The target was an HPF/RaiA family ribosome-associated protein from Cytophagaceae. Its site spanned several strands, their connecting loops and a neighbouring helix.

Target sequence: MKVTIQTPGFIAGKALIDYVQGHVAGLSVTNDRILEAQVVLKLVKSDTGENKVCEVRLVVPGNDLFAQKQHHTFENAVLHCIDALKQQASRWKQLHDPGRYRGAIPGI

Starting antibody Fv: VH: EVQLQQSGAELVRAGSSVKMSCKASGYTFTKSRMNWVKQRPGQGLEWIGYIFPSSGLTKYNEKFKGKTTLTVDKSSSTAYMQLRSLTSEDSAVYFCARRRNMFSPNDKAYWGQGTTLTVSS VL: DIQMTQTTSSLSASLGDRVTISCRASQDIGRYLNWYQQKPDGTVSLLIYYASRLQSGVPSRFSGSGSGTDYSLTISNLEQEDIATYFCQQHYIYLVTFGGGTKLEIK

Computed backbone of the complex, before any changes:
Amino acid sequence: MKVTIQTPGFIAGKALIDYVQGHVAGLSVTNDRILEAQVVLKLVKSDTGENKVCEVRLVVPGNDLFAQKQHHTFENAVLHCIDALKQQASRWKQLHDPGRYRGAIPGI
Amino acid sequence: EVQLQQSGAELVRAGSSVKMSCKASGYTFTKSRMNWVKQRPGQGLEWIGYIFPSSGLTKYNEKFKGKTTLTVDKSSSTAYMQLRSLTSEDSAVYFCARRRNMFSPNDKAYWGQGTTLTVSS
Amino acid sequence: DIQMTQTTSSLSASLGDRVTISCRASQDIGRYLNWYQQKPDGTVSLLIYYASRLQSGVPSRFSGSGSGTDYSLTISNLEQEDIATYFCQQHYIYLVTFGGGTKLEIK
């Protein structure tokens, strides 16, 4: 599974990138139908100190799975995204026969 | 109600560029990819590419790489397609389209009404 | 690339008829196939996704079937509003491709 991580507006440390890479890549262990993961880590203004946003999009056949979470740390935001995406992936599998797709990212 | 409203017809000279728009309403613009499709008169449909509005990431049909640039303005929920170095082969109707999203209350596909481009010599 | 073939480019039928439109893929596409309707005014809408599932709001007289390389769209009890061109489309690979279309006319 190809994982792309964008950090607009800041420079993420190696430890954070490796953490995000590892946890997002782990989604493919239980689901070989995920074609690509697209991650955006960004900082936002927050009155509560929860200024870390993680967006994760998983490209699957026929649909995109998407989660956006905001927390005090990127690590927690990523974990909450993963939890939400696992729930969506389970529902997606219930509604689709997992194809034998091994190719590039689907379009429309 | 979901709507994709495309900009009006364009008549442009060969060699120039054009930028057409697709304004989305009735759904969360950033949650769904926006696709673009070409239809030449009397011919089938060709997929041009898509953009994810949240990230700005794009994917192009290789045939249209270098010809097209897809962008979005998130604040106005508007997608744009720019075509450059126009020739008569670019004369077509161009559609924007949103795919189904099974996790959205509006689990339907929607197409804009199309923008007709005529390229003159 | 995956080629989508609709061998019938034009079809004439009477109101109330059952019509079937065929679509063949150049390789197995795993039922990742959509059917679209384009009305004479140019309006495009999705009818069928995942080979056989109706999009919400589509009349039940439309149905889709098939697997592997061979797919079909069936319209039962043809109505005047069904005058349109019908396109199949695969999204099994990232390079989405469409069939050439089948124009349906009323006799």
């Amino acid at each position: 599974m190809k994982v792309t991580i964008q950090t607009p507006g800041f420079i993420a440390g190696k430890a954070l990138i490796d953490y995000v890479q590892g946890h997002v890549a782990g989604l493919s262990v239980t689901n070989d139908r995920i074609l690509e993961a697209q991650v955006v880590l960004k900082l936002v203004k927050s009155d509560t100190g929860e200024n870390k946003v993680c967006e994760v999009r998983l490209v699957v056949p026929g649909n995109d799975l998407f989660a956006q979470k905001q927390h005090h740390t990127f690590e927690n935001a990523v974990l909450h995204c993963i939890d939400a995406l696992k729930q969506q992936a389970s529902r997606w599998k219930q509604l689709h026969d997992p194809g034998r797709y091994r190719g590039a990212i689907p379009g429309i | 109600e979901v709507q994709l409203q495309q900009s009006g017809a364009e008549l442009v000279r060969a060699g120039s560029s054009v930028k057409m728009s697709c304004k989305a309403s009735g759904y969360t613009f950033t949650k769904s990819r926006m696709n673009w499709v070409k239809q030449r008169p009397g011919q089938g449909l060709e997929w041009i590419g898509y953009i994810f509005p949240s990230s700005g990431l794009t994917k192009y049909n290789e045939k249209f790489k270098g010809k097209t640039t897809l962008t979005v303005d998130k604040s106005s929920s508007t997608a744009y397609m720019q075509l450059r170095s126009l020739t008569s082969e670019d004369s077509a109707v161009y559609f924007c389209a949103r795919r189904r999203n099974m996790f959205s209350p509006n689990d339907k596909a929607y197409w804009g009404q199309g923008t007709t481009l005529t390229v003159s010599s | 690339d995956i080629q989508m073939t609709q061998t019938t480019s034009s079809l004439s039928a009477s109101l109330g008829d059952r019509v079937t439109i065929s679509c063949r893929a150049s390789q197995d596409i795993g039922r990742y196939l959509n059917w679209y309707q384009q009305k004479p005014d140019g309006t495009v809408s999705l009818l069928i996704y995942y080979a056989s599932r109706l999009q919400s709001g589509v009349p039940s007289r439309f149905s889709g079937s098939g697997s592997g390389t061979d797919y079909s769209l069936t319209i039962s009890n043809l109505e005047q509003e069904d005058i349109a061109t019908y396109f199949c489309q695969q999204h099994y690979i990232y390079l989405v491709t469409f069939g050439g279309g089948t124009k349906l006319e009323i006799k």

Residues were numbered sequentially along each chain. All structures and binding outcomes were computer predictions, with a model's assessment of the interface standing in for measurement. Each candidate was compared with the parent sequence, the best design up to that point, which was replaced only when surpassed.

## Candidate 1

Heavy F52T, heavy M102P and light I93T gave a large predicted loss. Heavy F52 had rested against target Q38, R57 and D64, heavy M102 against target N63 and the helix, and light I93 against target Y101. Proline lacks a backbone NH and threonine offers little nonpolar surface, but without a reliable pose the cause remained uncertain.

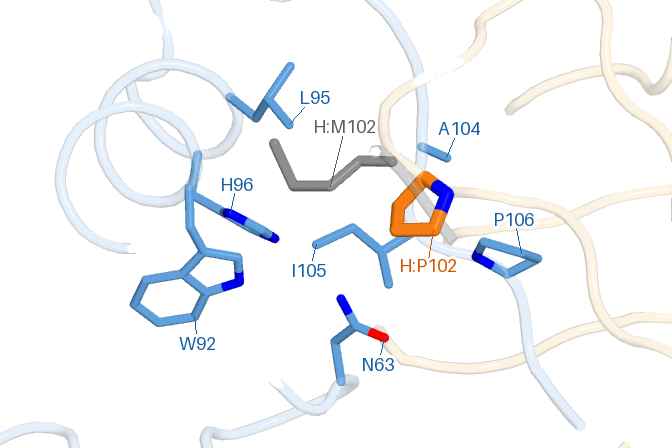
Heavy M102P is shown with the old side chain gray, the new orange, and target residues including N63, W92 and L95 blue. The close-ups each come from a single predicted structure, whose polar contacts are dashed; the text follows the consensus of the predictions, so the two can differ.

## Candidate 2

With heavy K31R, heavy S55N and light Y32F, predicted affinity rose sharply. The pose shifted, and light F32, lacking tyrosine's hydroxyl, extended its packing from target P61 to G62, W92 and H96. Heavy N55 hydrogen-bonded to target Q38, whereas the shorter serine had only grazed the strands. Heavy R31 stayed against target F66 but lost a backbone hydrogen bond to target R57. All three substitutions were carried forward, their individual contributions unresolved.

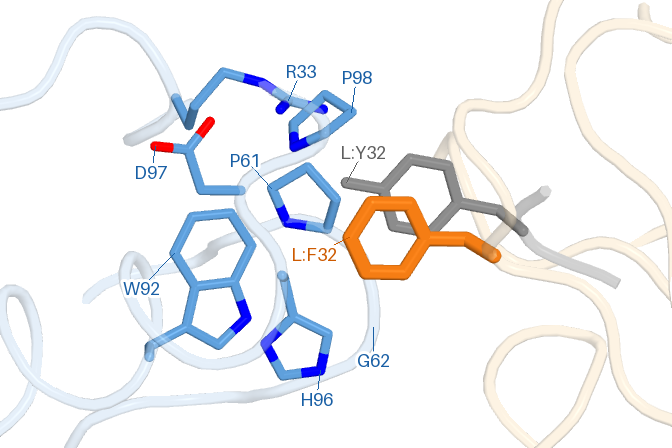
Light Y32F is shown with target P61, G62, W92 and H96.

## Candidate 3

Heavy M34L with heavy D107S was inferior by the score. Neither position held a steady target contact before or after. Heavy S54 lost its packing with target F66, perhaps through altered loop support.

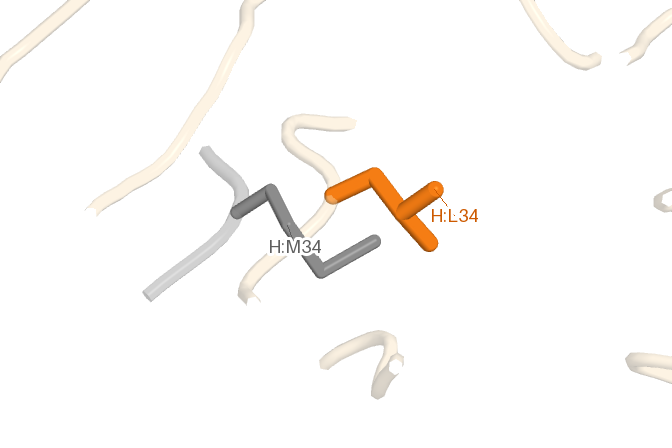
Heavy M34L is shown with no target residue nearby.

## Candidate 4

Light R31Y and light L95Y greatly improved predicted binding. Neither position touched the target consistently, so the effect was probably indirect. Light H91 and Y92 gained hydrogen bonds to the backbone of target G62, and light I93 reached target L35, suggesting a better-seated CDR-L3. This candidate became the parent sequence.

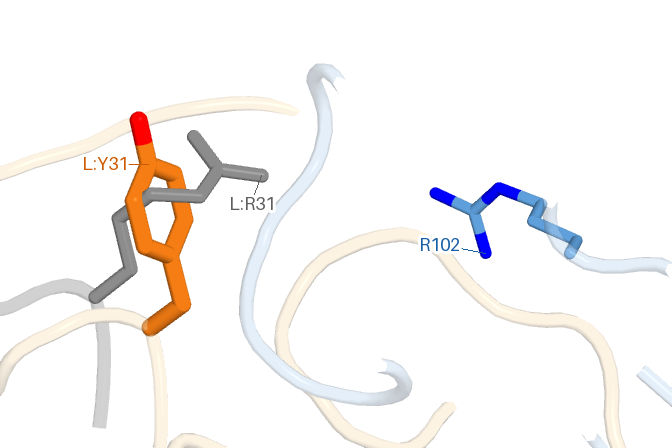
Light R31Y is shown with target R102.

## Candidate 5

After heavy F52M, heavy L57V and light R53Q, predicted affinity was much lower. Heavy M52 kept target R57 but lost target D64 and F66, which a broad ring probably covered better. Heavy V57 still met target Q38, while light Q53 traded a hydrogen bond to the target L95 backbone for contact with target I108.

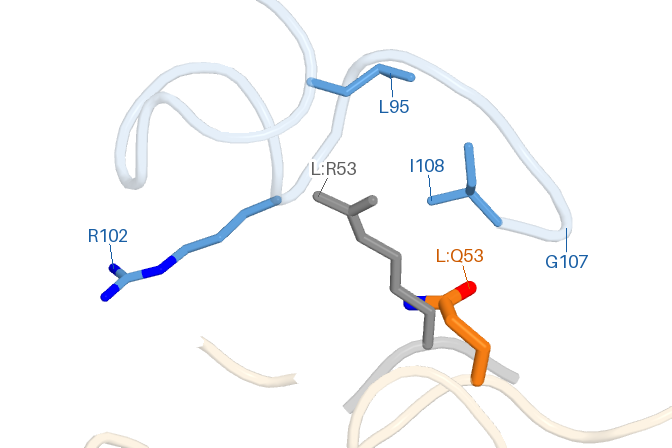
Light R53Q is shown with target L95 and I108.

## Candidate 6

Heavy R33N, light F32L and light Y50T strongly reduced predicted binding. The complex could not be modelled with confidence. The substitutions removed the charge paired with target D64 and two rings lying against target H96, any of which might have mattered.

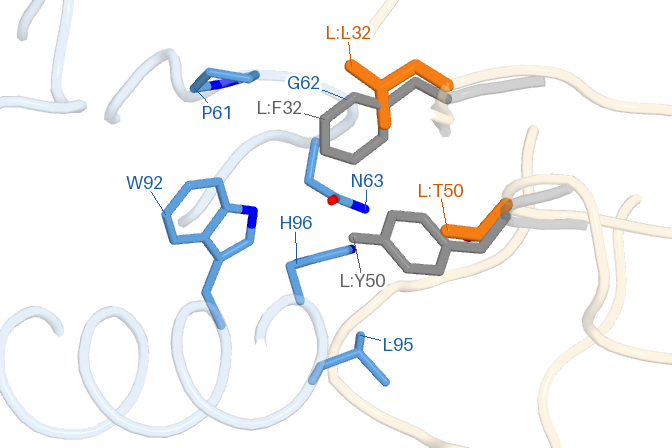
Light F32L and Y50T are overlaid on the earlier pose, beside target P61, G62 and H96.

## Candidate 7

Combining heavy M102L, heavy F103W and light F32S brought a large predicted loss. No dependable pose emerged. Serine probably could not replace the ring against target P61, G62 and H96, and tryptophan may have crowded heavy F103's place by target L65, Q88 and R91.

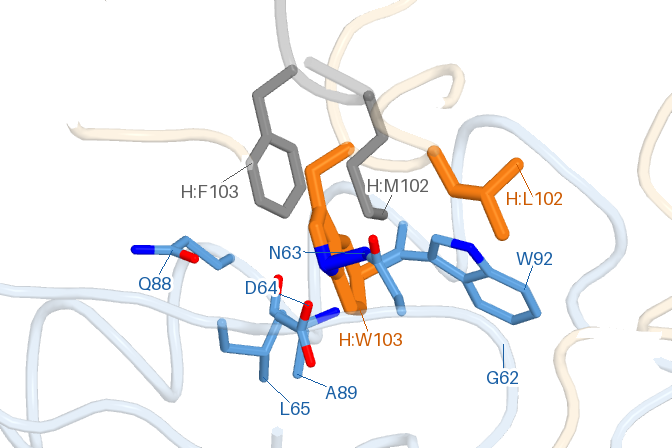
Heavy F103W and M102L appear with target N63, L65, Q88 and W92.

## Candidate 8

Light R53K, H91Y and Y92F lowered predicted affinity. Light K53 preserved the hydrogen bond to target L95. However, light Y91, light F92 and heavy R99 all lacked the former hydrogen bonds to the target G62 backbone. Even conservative side-chain changes could apparently disturb backbone alignment.

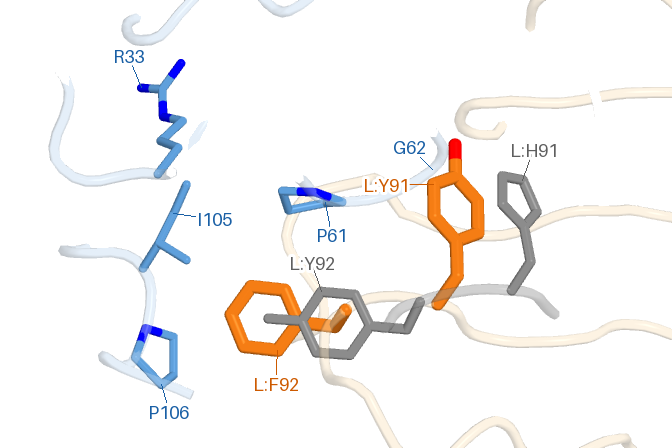
Light Y92F and H91Y appear with target P61 and G62.

## Candidate 9

The pair heavy N55Y and M102L was far inferior by the score. Heavy L102 retained methionine's partners, target N63, W92 and L95. Heavy Y55 hydrogen-bonded to target Q38 and R57 but lost the backbone bond to target Q6. Neighbouring heavy Y50, F52 and S54 lost packing, so the larger ring may have displaced CDR-H2.

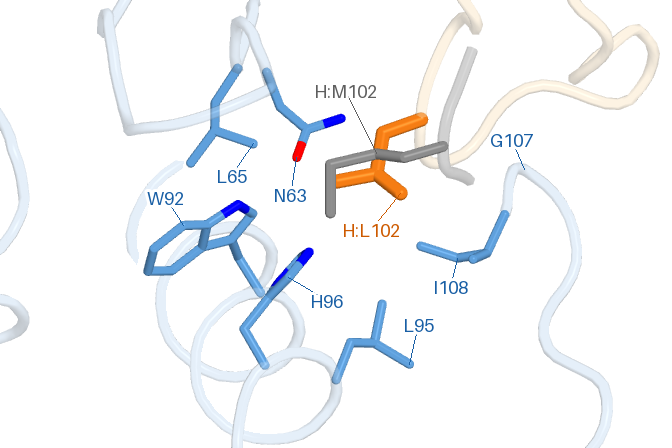
Heavy M102L is shown with target N63, W92 and L95.

## Candidate 10

With heavy R33K, heavy F103G and light R53T, predicted affinity fell steeply. In a shifted pose, heavy K33 hydrogen-bonded to target N63 instead of pairing with target D64, despite keeping a positive charge. Glycine gave up the packing against target L65, Q88 and R91, and light T53 no longer bonded to target L95.

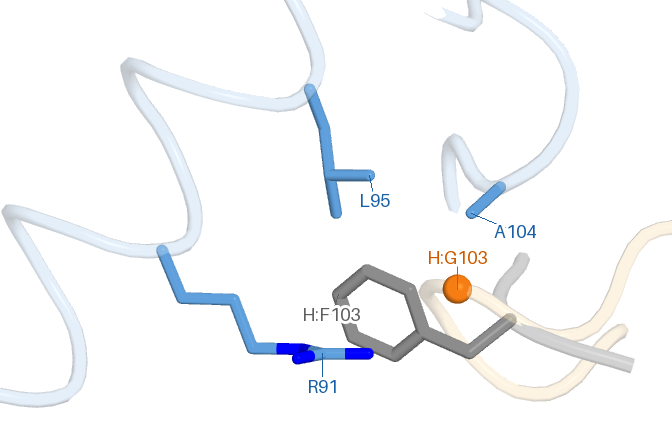
Heavy F103G appears with target R91, L95 and A104, the old binder overlaid on the new pose.

## Candidate 11

Light H91S, Y92F and Y94L left predicted binding much reduced. Light L94 still touched target V59 but had no hydroxyl to bond with target E36. Light S91 bonded to target G62 through its backbone, while light F92 left target P61 and G62 for target R33.

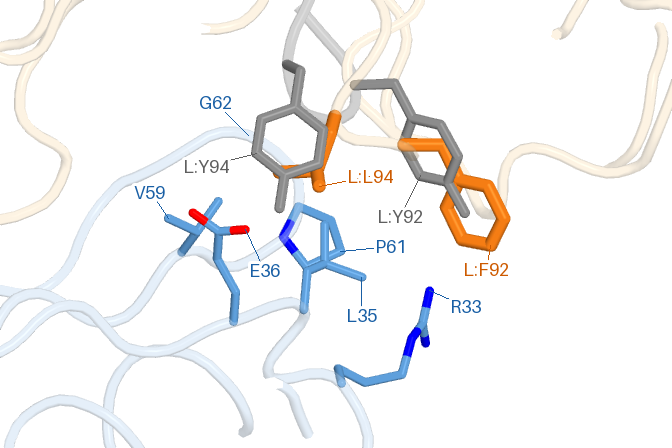
Light Y94L and Y92F appear with target R33, E36, V59 and P61.

## Candidate 12

Heavy F103P and P105E produced a large predicted loss. The pose moved, and heavy P103 retained none of phenylalanine's packing. Heavy position 105 made no lasting contact in either form, although relocating a proline could have reshaped CDR-H3.

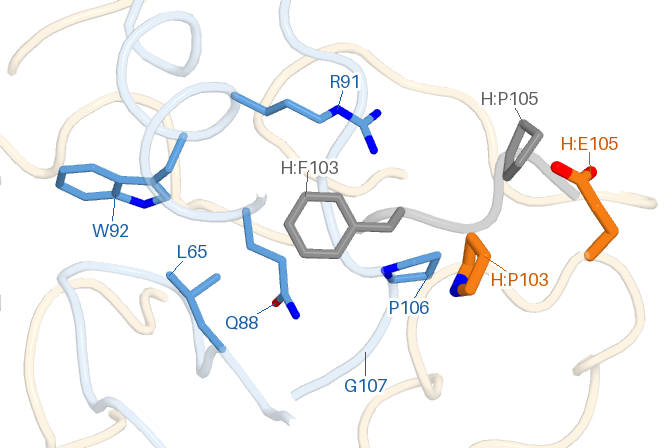
Heavy F103P and P105E appear with target L65, Q88 and R91.

## Candidate 13

For heavy M102D, light Y50K and light Y94W, predicted affinity was far lower. The binder's placement was uncertain. A charge replacing methionine beside nonpolar target W92 and L95 was plausibly costly, as was losing the tyrosines that met target H96 and E36.

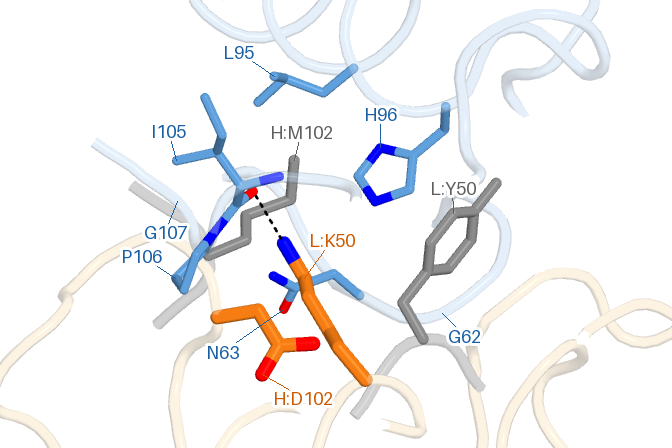
Heavy M102D and light Y50K appear with target N63, L95 and H96.

## Candidate 14

Heavy S54E, light F32I and light Y50R sharply reduced predicted binding. Heavy E54 gained a salt bridge to target K42 but put negative charge beside target E55, formerly serine's hydrogen-bond partner. Repulsion may have outweighed the new attraction. Light I32 kept its partners, whereas light R50 exchanged packing against target H96 for a bond to the target L95 backbone.

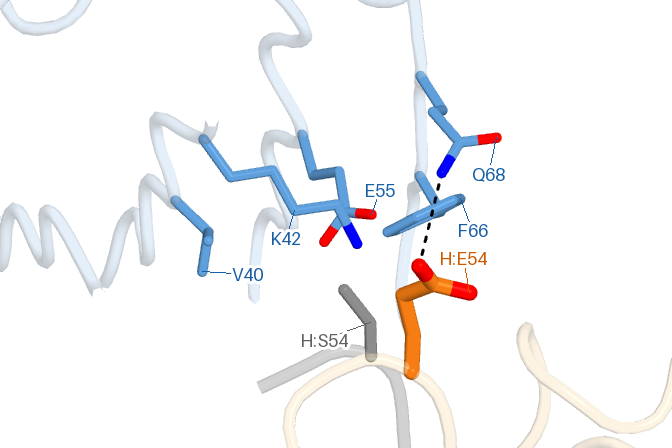
Heavy S54E is shown with target K42, E55 and F66.

## Candidate 15

A candidate carrying heavy R31D, light Y50S and light Y92L was far inferior by the score. The pose changed and heavy D31 lost contact with target F66. Light S50 only brushed target H96, and light L92 lacked the backbone bond to target G62.

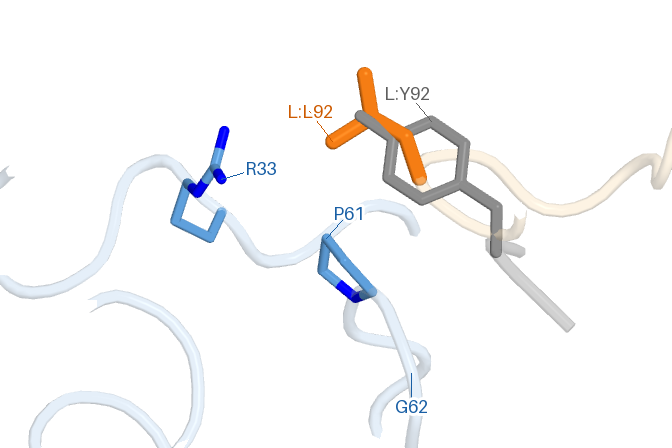
Light Y92L is shown with target R33, P61 and G62.

## Candidate 16

Heavy P105L, light Y50L and light Y92R gave a large predicted loss. There was no trustworthy pose to explain it. Removing the rings against target H96 and P61 may have contributed, as may added flexibility in CDR-H3.

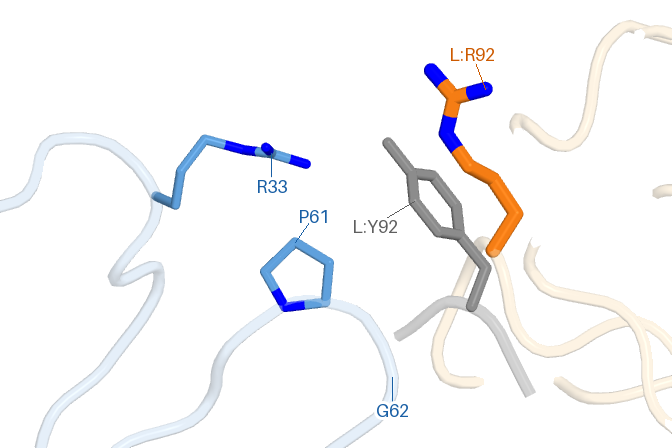
Light Y92R is overlaid on the earlier pose, beside target R33, P61 and G62.

## The resulting design

Candidate 4 was the best overall, with predicted affinity much higher than at the start and a confidently modelled interface. It carried heavy K31R and S55N with light R31Y, Y32F and L95Y.

Final sequence: VH: EVQLQQSGAELVRAGSSVKMSCKASGYTFTRSRMNWVKQRPGQGLEWIGYIFPSNGLTKYNEKFKGKTTLTVDKSSSTAYMQLRSLTSEDSAVYFCARRRNMFSPNDKAYWGQGTTLTVSS VL: DIQMTQTTSSLSASLGDRVTISCRASQDIGYFLNWYQQKPDGTVSLLIYYASRLQSGVPSRFSGSGSGTDYSLTISNLEQEDIATYFCQQHYIYYVTFGGGTKLEIK

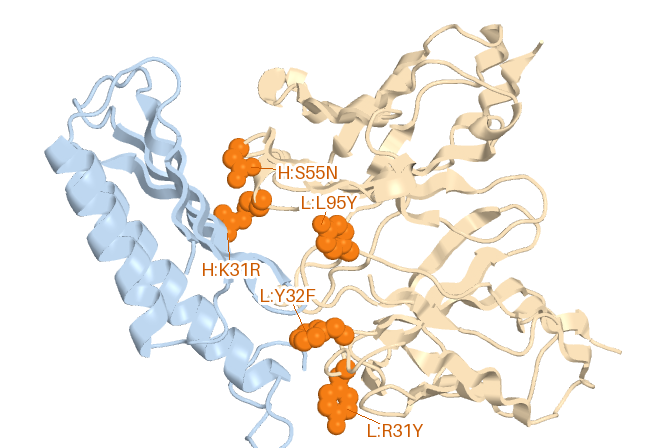
The final complex is shown with the target pale blue, the binder pale orange and the substituted side chains as orange spheres.

Along the strands, the predictions favored arginine at heavy 31 against target F66 and at heavy 33 against target D64, with an aromatic ring at heavy 52. Compact, neutral polar residues at heavy 54 and 55 suited target E55 and Q38, and light Y94 supplied a hydrogen bond to target E36. Toward the helix, they favored nonpolar heavy M102 and F103, with the rings of light F32 and Y50 against target H96. Light H91, light Y92 and heavy R99 held the target G62 backbone, in a design whose tyrosines at light 31 and 95 seemed, as a pair, to help indirectly.

Because substitutions came in groups, each preference remained an inference. Taken together, the predictions favored keeping these contacts intact and avoiding smaller replacements for the contacting rings, acidic residues at heavy 31, 54 or 102, bulk at heavy 55, and proline at heavy 102 or 103.